Researcher: The target is a MazF family transcriptional regulator: MNFMQISYKQGDIIFVPYPYTDLTQTKKRPVIIISKNQINKENYIVAKITSVIRNDEFSFVLHEKDLDTKLNKPSEVRTNEIFTIHKTLVIKKFARLTKSVLKELTTKIQDNISTE

The starting nanobody is: QVQLVEYGGGSVQAGGYLRLSCVASGSISRFFYMGWYRQAPGKERELVASIYGPSYTNYADSVKGRFTISRDNAKNTVYLQMNSLKPEDTAVYYCAAATPDDLSKPYWGQGTQVTVSS

The predicted pose of the binder on its target:
């Protein structure tokens, strides 16, 4: 019996159930936890990861060296696609960003929402 | 407003079986995720089984091959078939569901007690 609930941390890449616009195609999707560990109680603030590379102003492209685990496909973080998810819906942890890349990512997200 | 109510808990001997039901007050087809969780006294709540999308299921390692999650949209019900029960399966079992428009606030049932005696 597992006596401890797994607690995920800022910079973890996790799989979550993600509803596509067609509800019959709900699949698991990788997302990255961007919220600080101190505020991660019941929910995480996450950013969507996709293998559809747009290379637009919201793209944060992930490279193999940025992660502790290899990616199956080229991927990017969508720095404008942010949502919250309850911790009980996490399917599993897949990978973790390096500390320096996490800082770059969170800075980019902050820049998207800073006051003009 | 959605309400979830669990049924089918009770006491059984080790090796026995139970079938839990989770009945929703609205159509369960609107939930893209439904799960069964359990909490033993003094323990953290843990995932037992989940069903999401058209056919995806997920099971805790401790219940694989013994438990089966399924749903019946016509009855607005999700099921957990529990076979080969063990004393360590003793817990309060909770049903949870999430809609596609708010993953931060799953709905929870009140729980049903399952007790497995050796």
């Amino acid at each position: 019996m597992n006596f401890m609930q797994i607690s995920y941390k800022q910079g973890d890449i996790i799989f979550v159930p993600y509803p596509y616009t067609d509800l019959t195609q709900t699949k698991k999707r990788p997302v990255i936890i961007i919220s600080k560990n101190q505020i991660n109680k019941e929910n995480y603030i996450v950013a969507k990861i996709t293998s559809v590379i747009r290379n637009d102003e919201f793209s944060f492209v992930l490279h193999e060296k940025d992660l502790d685990t290899k990616l199956n496909k080229p991927s990017e973080v969508r720095t404008n696609e942010i949502f919250t998810i309850h911790k009980t819906l996490v399917i599993k942890k897949f990978a973790r960003l390096t500390k320096s890349v996490l800082k770059e990512l969170t800075t980019k997200i902050q820049d998207n929402i800073s006051t003009e | 407003q959605v309400q979830l109510v669990e049924y089918g808990g009770g006491s059984v001997q080790a090796g026995g079986y139970l079938r839990l039901s989770c009945v929703a007050s609205g159509s369960i087809s609107r939930f893209f995720y439904m799960g069964w969780y359990r909490q033993a006294p003094g323990k953290e709540r843990e995932l037992v089984a989940s069903i999401y999308g058209p056919s995806y299921t997920n099971y805790a390692d401790s219940v694989k091959g013994r438990f089966t999650i399924s749903r019946d949209n016509a009855k607005n019900t999700v099921y957990l078939q529990m076979n080969s029960l063990k004393p360590e399966d003793t817990a309060v079992y909770y049903c949870a569901a999430a809609t596609p428009d708010d993953l931060s606030k799953p709905y929870w049932g009140q729980g049903t007690q399952v007790t497995v005696s050796s």

Modeller: All structures and outcomes here are computed predictions, not experimental measurements.

Researcher: The first round changes the binder's CDR3, Pro100 to Tyr and Pro106 to Val. What happens?

Modeller: Pro100 touches target Pro19, and Pro106 target His86 and Leu89. The pair is expected to help and is carried forward. Tyr100 keeps Pro19, while Val106 trades Leu89 for target Thr88. Removing two rigid prolines may let the loop settle better.

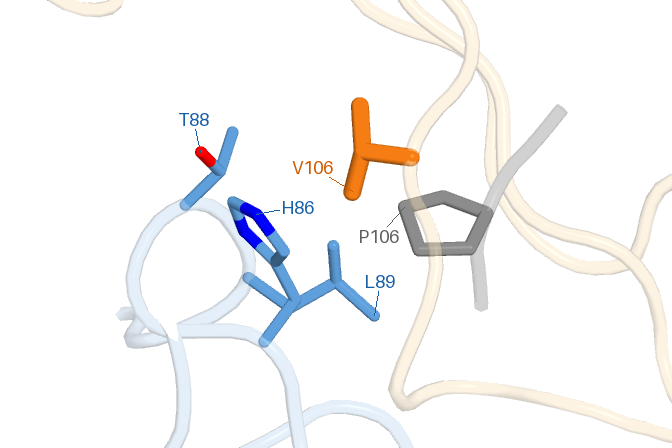
Pro106 to Val, old side chain gray and new orange, with target His86, Thr88 and Leu89 in blue. Here and below, any dashes link polar atoms that lie close in one sampled model; the description keeps to bonds found in a majority of the models.

Researcher: What about Ser104 to Gly and Val106 to Leu, which lie against target Thr84 and His86/Thr88 respectively?

Modeller: They are predicted to boost binding, and both stay. Gly104's backbone hydrogen-bonds to target Asn43 and the Thr84 backbone, while Leu106 keeps only His86. Lacking a side chain, glycine probably lets the backbones approach.

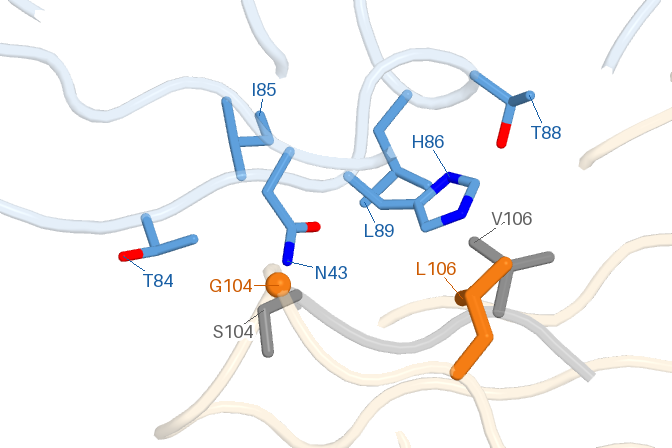
Ser104 to Gly and Val106 to Leu, with target Asn43, Thr84 and His86.

Researcher: And Phe32 to Trp in CDR1, with Tyr52 to Val in CDR2?

Modeller: Phe32 nestles against target Pro17, Tyr18, Pro19 and Thr26. Tyr52 touches target Pro17 and Leu89, hydrogen-bonding to the latter's backbone. This is expected to be a far weaker binder than the best design so far. No reliable complex emerges, but tryptophan may crowd its site while valine leaves a gap.

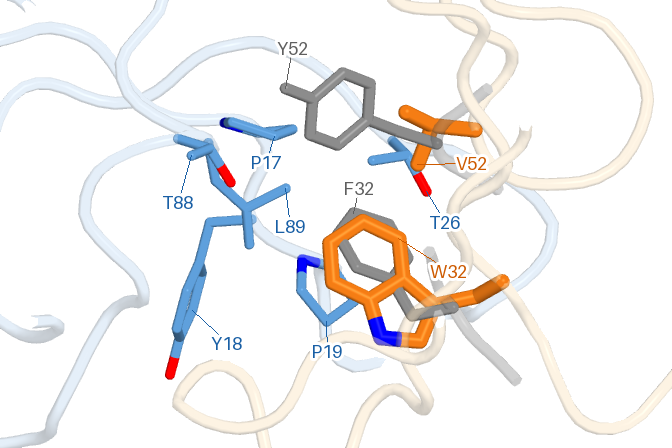
Phe32 to Trp and Tyr52 to Val, with target Pro17, Pro19 and Leu89.

Researcher: Suppose we pair Phe32 to Pro with Leu103 to Thr?

Modeller: Phe32 covers that proline-rich patch. Leu103, in CDR3, touches target Ile85 and Leu89 and pairs backbones with target His86. The replacements are expected to hurt badly. The binding geometry is uncertain, though both remove hydrophobic surface that may be needed.

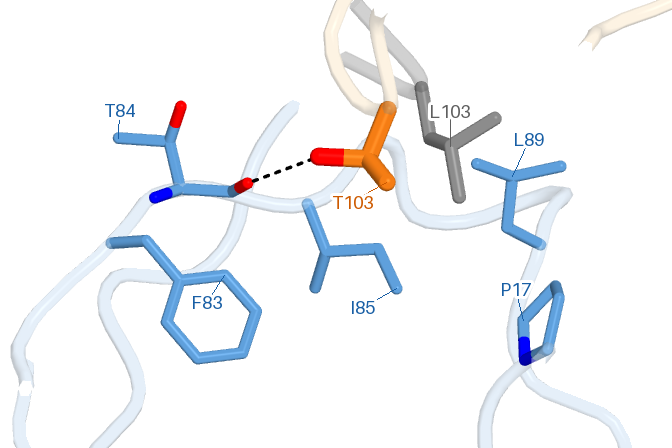
Leu103 to Thr, with target Ile85 and Leu89.

Researcher: How does Tyr33 to Phe in CDR1 fare alongside Tyr52 to Val?

Modeller: Both tyrosines touch target Leu89, with Tyr52 also reaching Pro17. Predicted binding diminishes sharply. Phe33 keeps Leu89, but Val52 retains only Pro17 and loses the hydrogen bond, making the shorter valine the likelier cause.

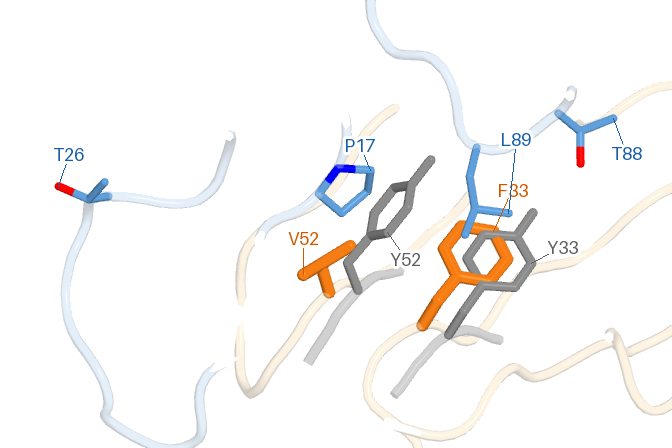
Tyr52 to Val and Tyr33 to Phe, with target Pro17 and Leu89.

Researcher: And Tyr33 to Phe with Tyr56 to Trp?

Modeller: Tyr33 meets target Leu89, and Tyr56, in CDR2, lies across target Thr26, Lys28 and Ile91. This is expected to be a stronger binder and becomes the best design so far. Both rings keep their partners, and binder Leu47 gains target Thr88. The broader indole may cover its patch better, though neither replacement is tested alone.

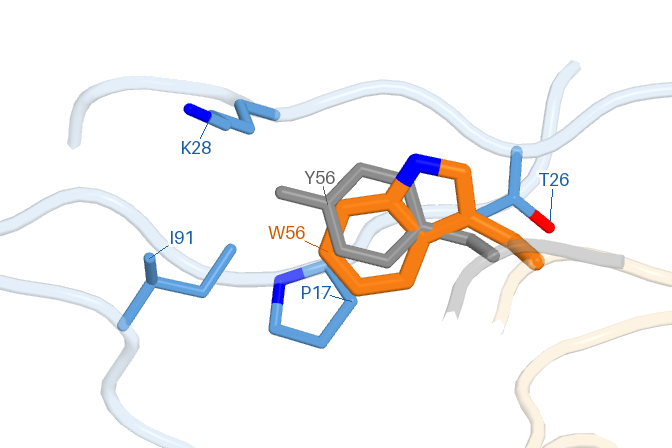
Tyr56 to Trp, with target Thr26, Lys28 and Ile91.

Researcher: What comes of Tyr52 to Glu and Asp102 to Asn?

Modeller: Tyr52 touches target Pro17 and Leu89, its backbone now bonding to Thr26, while Asp102 in CDR3 grazes target Thr84. The pair is predicted to diminish binding greatly. Asn102 stays peripheral, but Glu52 loses Leu89 and the hydrogen bond. A carboxylate probably suits this nonpolar spot poorly.

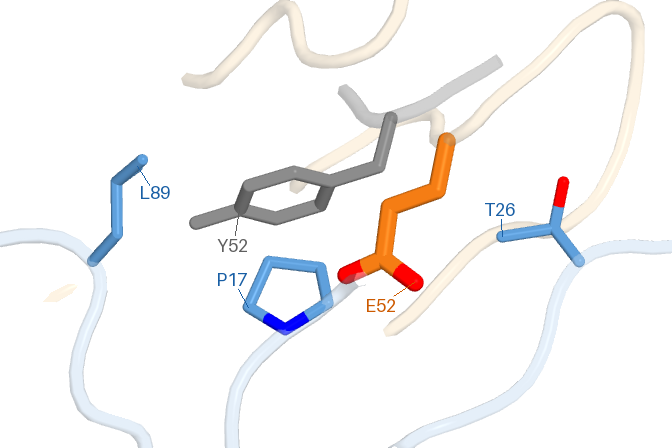
Tyr52 to Glu, with target Pro17, Thr26 and Leu89.

Researcher: What about Phe33 to Val with Gly104 to Ser?

Modeller: Phe33 rests on target Leu89, and Gly104 bonds to target Asn43 and Thr84. This round is expected to hurt considerably. Val33 still reaches Leu89, but Ser104 loses both hydrogen bonds, perhaps because its side chain prevents close approach. Binder Arg45 also loses its backbone pairing with target Asn2 and Met4.

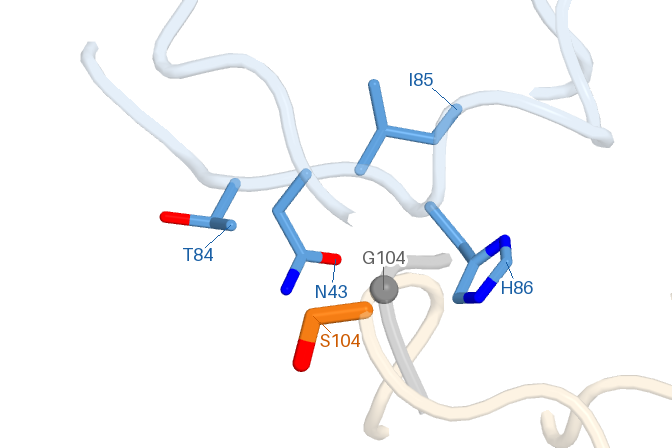
Gly104 to Ser, with target Asn43 and Thr84.

Researcher: And Arg30 to Asp in CDR1, plus Leu103 to Gly?

Modeller: Arg30 only brushes target Leu23, whereas Leu103 sits on target Ile85 and bonds to His86. A much weaker binder is expected. Its placement is unreliable, but glycine plausibly gives up the packing and loosens the loop.

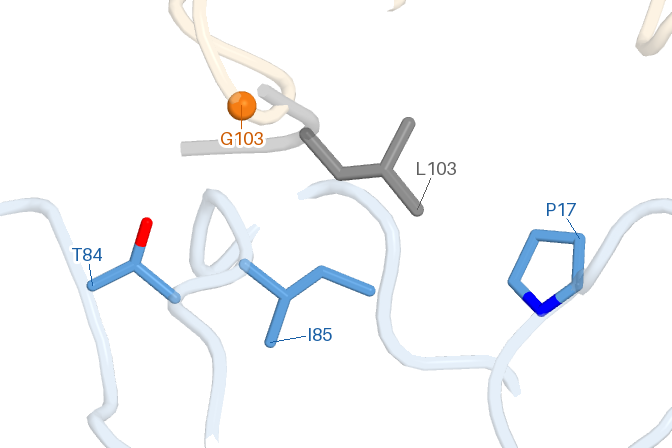
Leu103 to Gly, overlaid on the earlier design's pose, with target Thr84 and Ile85.

Researcher: Take Leu103 to Val and Leu106 to Ala, where the leucines contact target Ile85 and His86 respectively. What follows?

Modeller: Binding is predicted to diminish steeply. There is no dependable structure to inspect, although shorter side chains may fail to reach those partners despite remaining nonpolar.

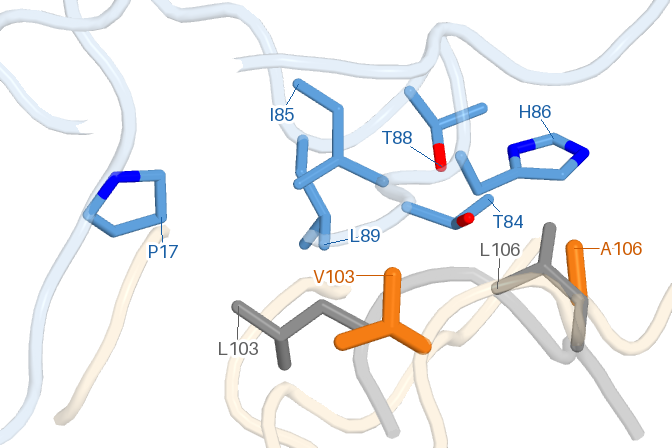
Leu103 to Val and Leu106 to Ala, with target Ile85 and His86.

Researcher: What of Arg30 to Met, near target Leu23, and Leu103 to Phe, on target Ile85?

Modeller: Together they are expected to hurt severely. The new contacts cannot be assigned, but a rigid ring may not fit where leucine does.

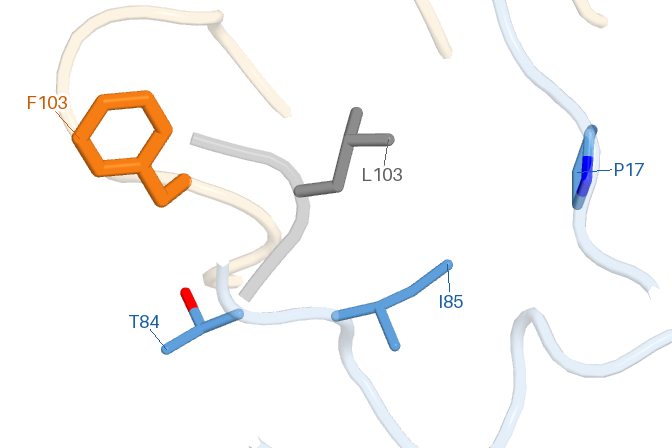
Leu103 to Phe, overlaid on the earlier design's pose, with target Pro17 and Ile85.

Researcher: Trp56 to Tyr and Gly104 to Ser restore starting residues. With what effect?

Modeller: Trp56 covers target Thr26, Lys28 and Ile91, and Gly104 bonds to target Asn43 and Thr84. The expectation is a far weaker binder, with no trustworthy placement. Serine may again disrupt those bonds, but contacts don't explain so large a drop, since earlier designs accommodate both residues.

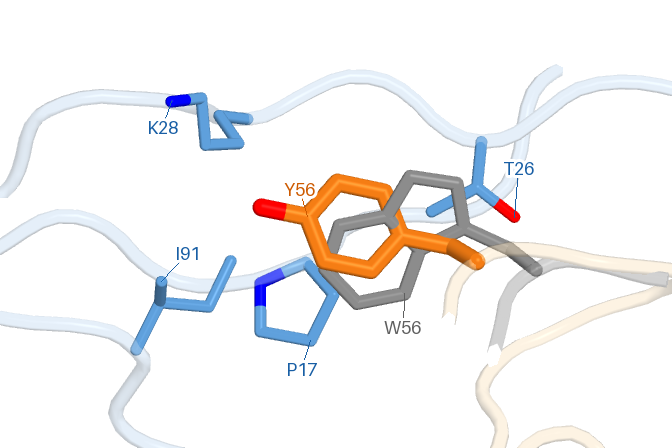
Trp56 to Tyr, with target Thr26, Lys28 and Ile91.

Researcher: How about Tyr52 to Glu with Leu106 to Arg?

Modeller: Tyr52 leans on target Pro17 and Leu89, and Leu106 on target His86. These replacements are predicted to diminish binding heavily. The arrangement is unresolved, though burying charges at either packing site could be costly.

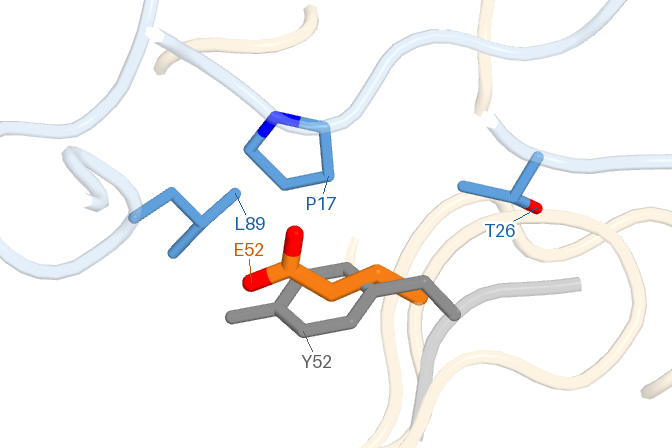
Tyr52 to Glu, overlaid on the earlier design's pose, with target Pro17 and Leu89.

Researcher: And within CDR2, Gly53 to His and Trp56 to Phe?

Modeller: Gly53 skims target Thr26, while Trp56 spans Thr26, Lys28 and Ile91. This is expected to hurt greatly. The binder shifts, His53 makes only glancing contacts, and Phe56 keeps just Thr26. The smaller ring may cover too little, or histidine may displace the loop.

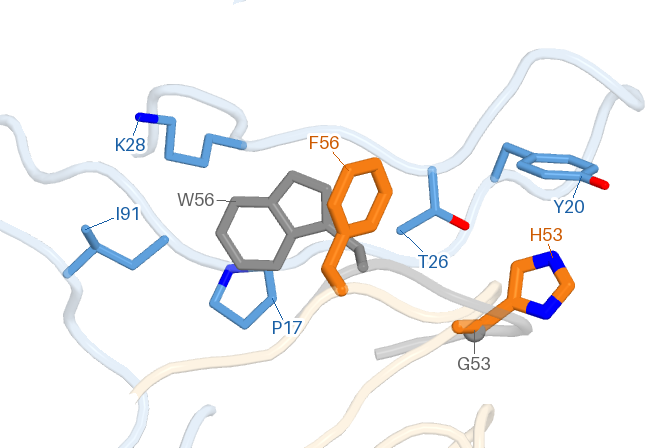
Trp56 to Phe and Gly53 to His, with target Tyr20, Thr26, Lys28 and Ile91.

Researcher: What happens with Tyr100 to Leu and Leu103 to Arg?

Modeller: Tyr100 contacts target Pro19 and Leu23, and Leu103 target Ile85. The variant is expected to be a much weaker binder. No clear binding mode appears, but arginine seems a poor partner for nonpolar Ile85, and losing the ring may add to the cost.

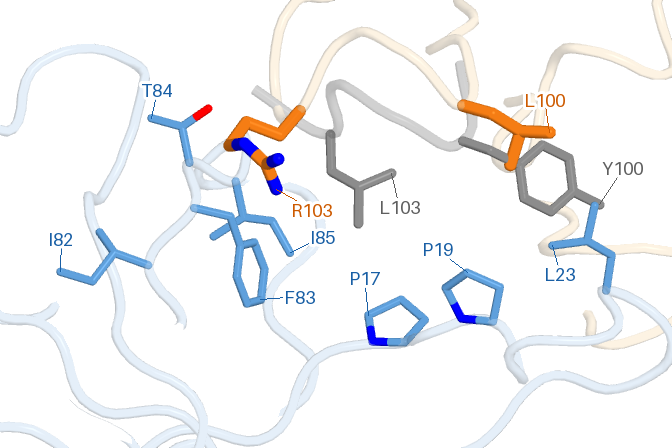
Leu103 to Arg and Tyr100 to Leu, overlaid on the earlier design's pose, with target Pro19, Leu23 and Ile85.

Researcher: And Arg30 to Phe with Phe32 to Ser?

Modeller: Arg30 hardly reaches target Leu23, while Phe32 covers target Pro17 through Pro19 and Thr26. Predicted binding diminishes markedly. Phe30 settles against Leu23, but Ser32 has no lasting contact, and binder Tyr100 loses Pro19. Extra packing at the edge apparently cannot replace the central ring.

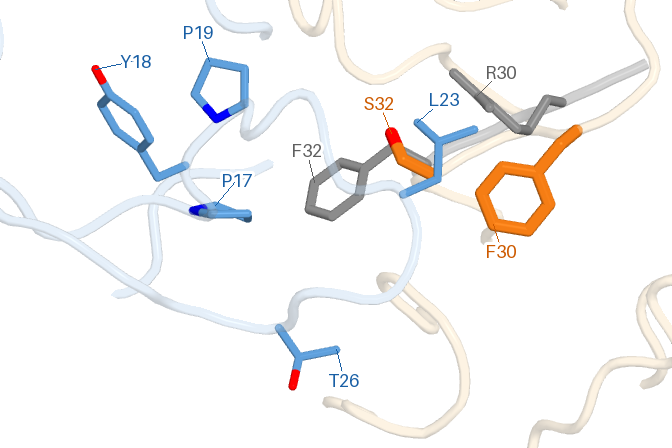
Phe32 to Ser and Arg30 to Phe, with target Pro17, Pro19 and Leu23.

Researcher: Which design is best overall?

Modeller: The one from round six, carrying Phe33, Trp56, Tyr100, Gly104 and Leu106, is expected to be a far stronger binder than the start: QVQLVEYGGGSVQAGGYLRLSCVASGSISRFFFMGWYRQAPGKERELVASIYGPSWTNYADSVKGRFTISRDNAKNTVYLQMNSLKPEDTAVYYCAAATYDDLGKLYWGQGTQVTVSS

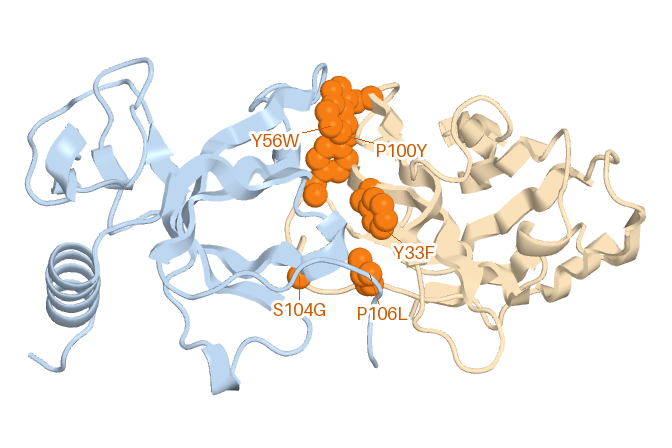
The final complex, target pale blue and binder pale orange, with side chains that differ from the start as orange spheres.

Researcher: What does this target want from a binder?

Modeller: The predictions favor aromatic rings on its largely nonpolar patches: binder Phe32 and Tyr100 around target Pro19, Phe33 and Tyr52 against target Leu89, and Trp56 across target Thr26, Lys28 and Ile91. In CDR3, they favor leucines at 103 and 106 and glycine at 104, with backbone hydrogen bonds to the target's Thr84 to His86 strand. The binder's framework contributes too, with Tyr37 on target Thr88 and Glu44 through Glu46 along the target's N-terminus.

Because replacements come in pairs, individual preferences remain inferences. Still, the predictions argue against replacing binder Phe32 or Leu103, putting a small or charged residue at 52, shrinking the ring at 56, or restoring serine at 104.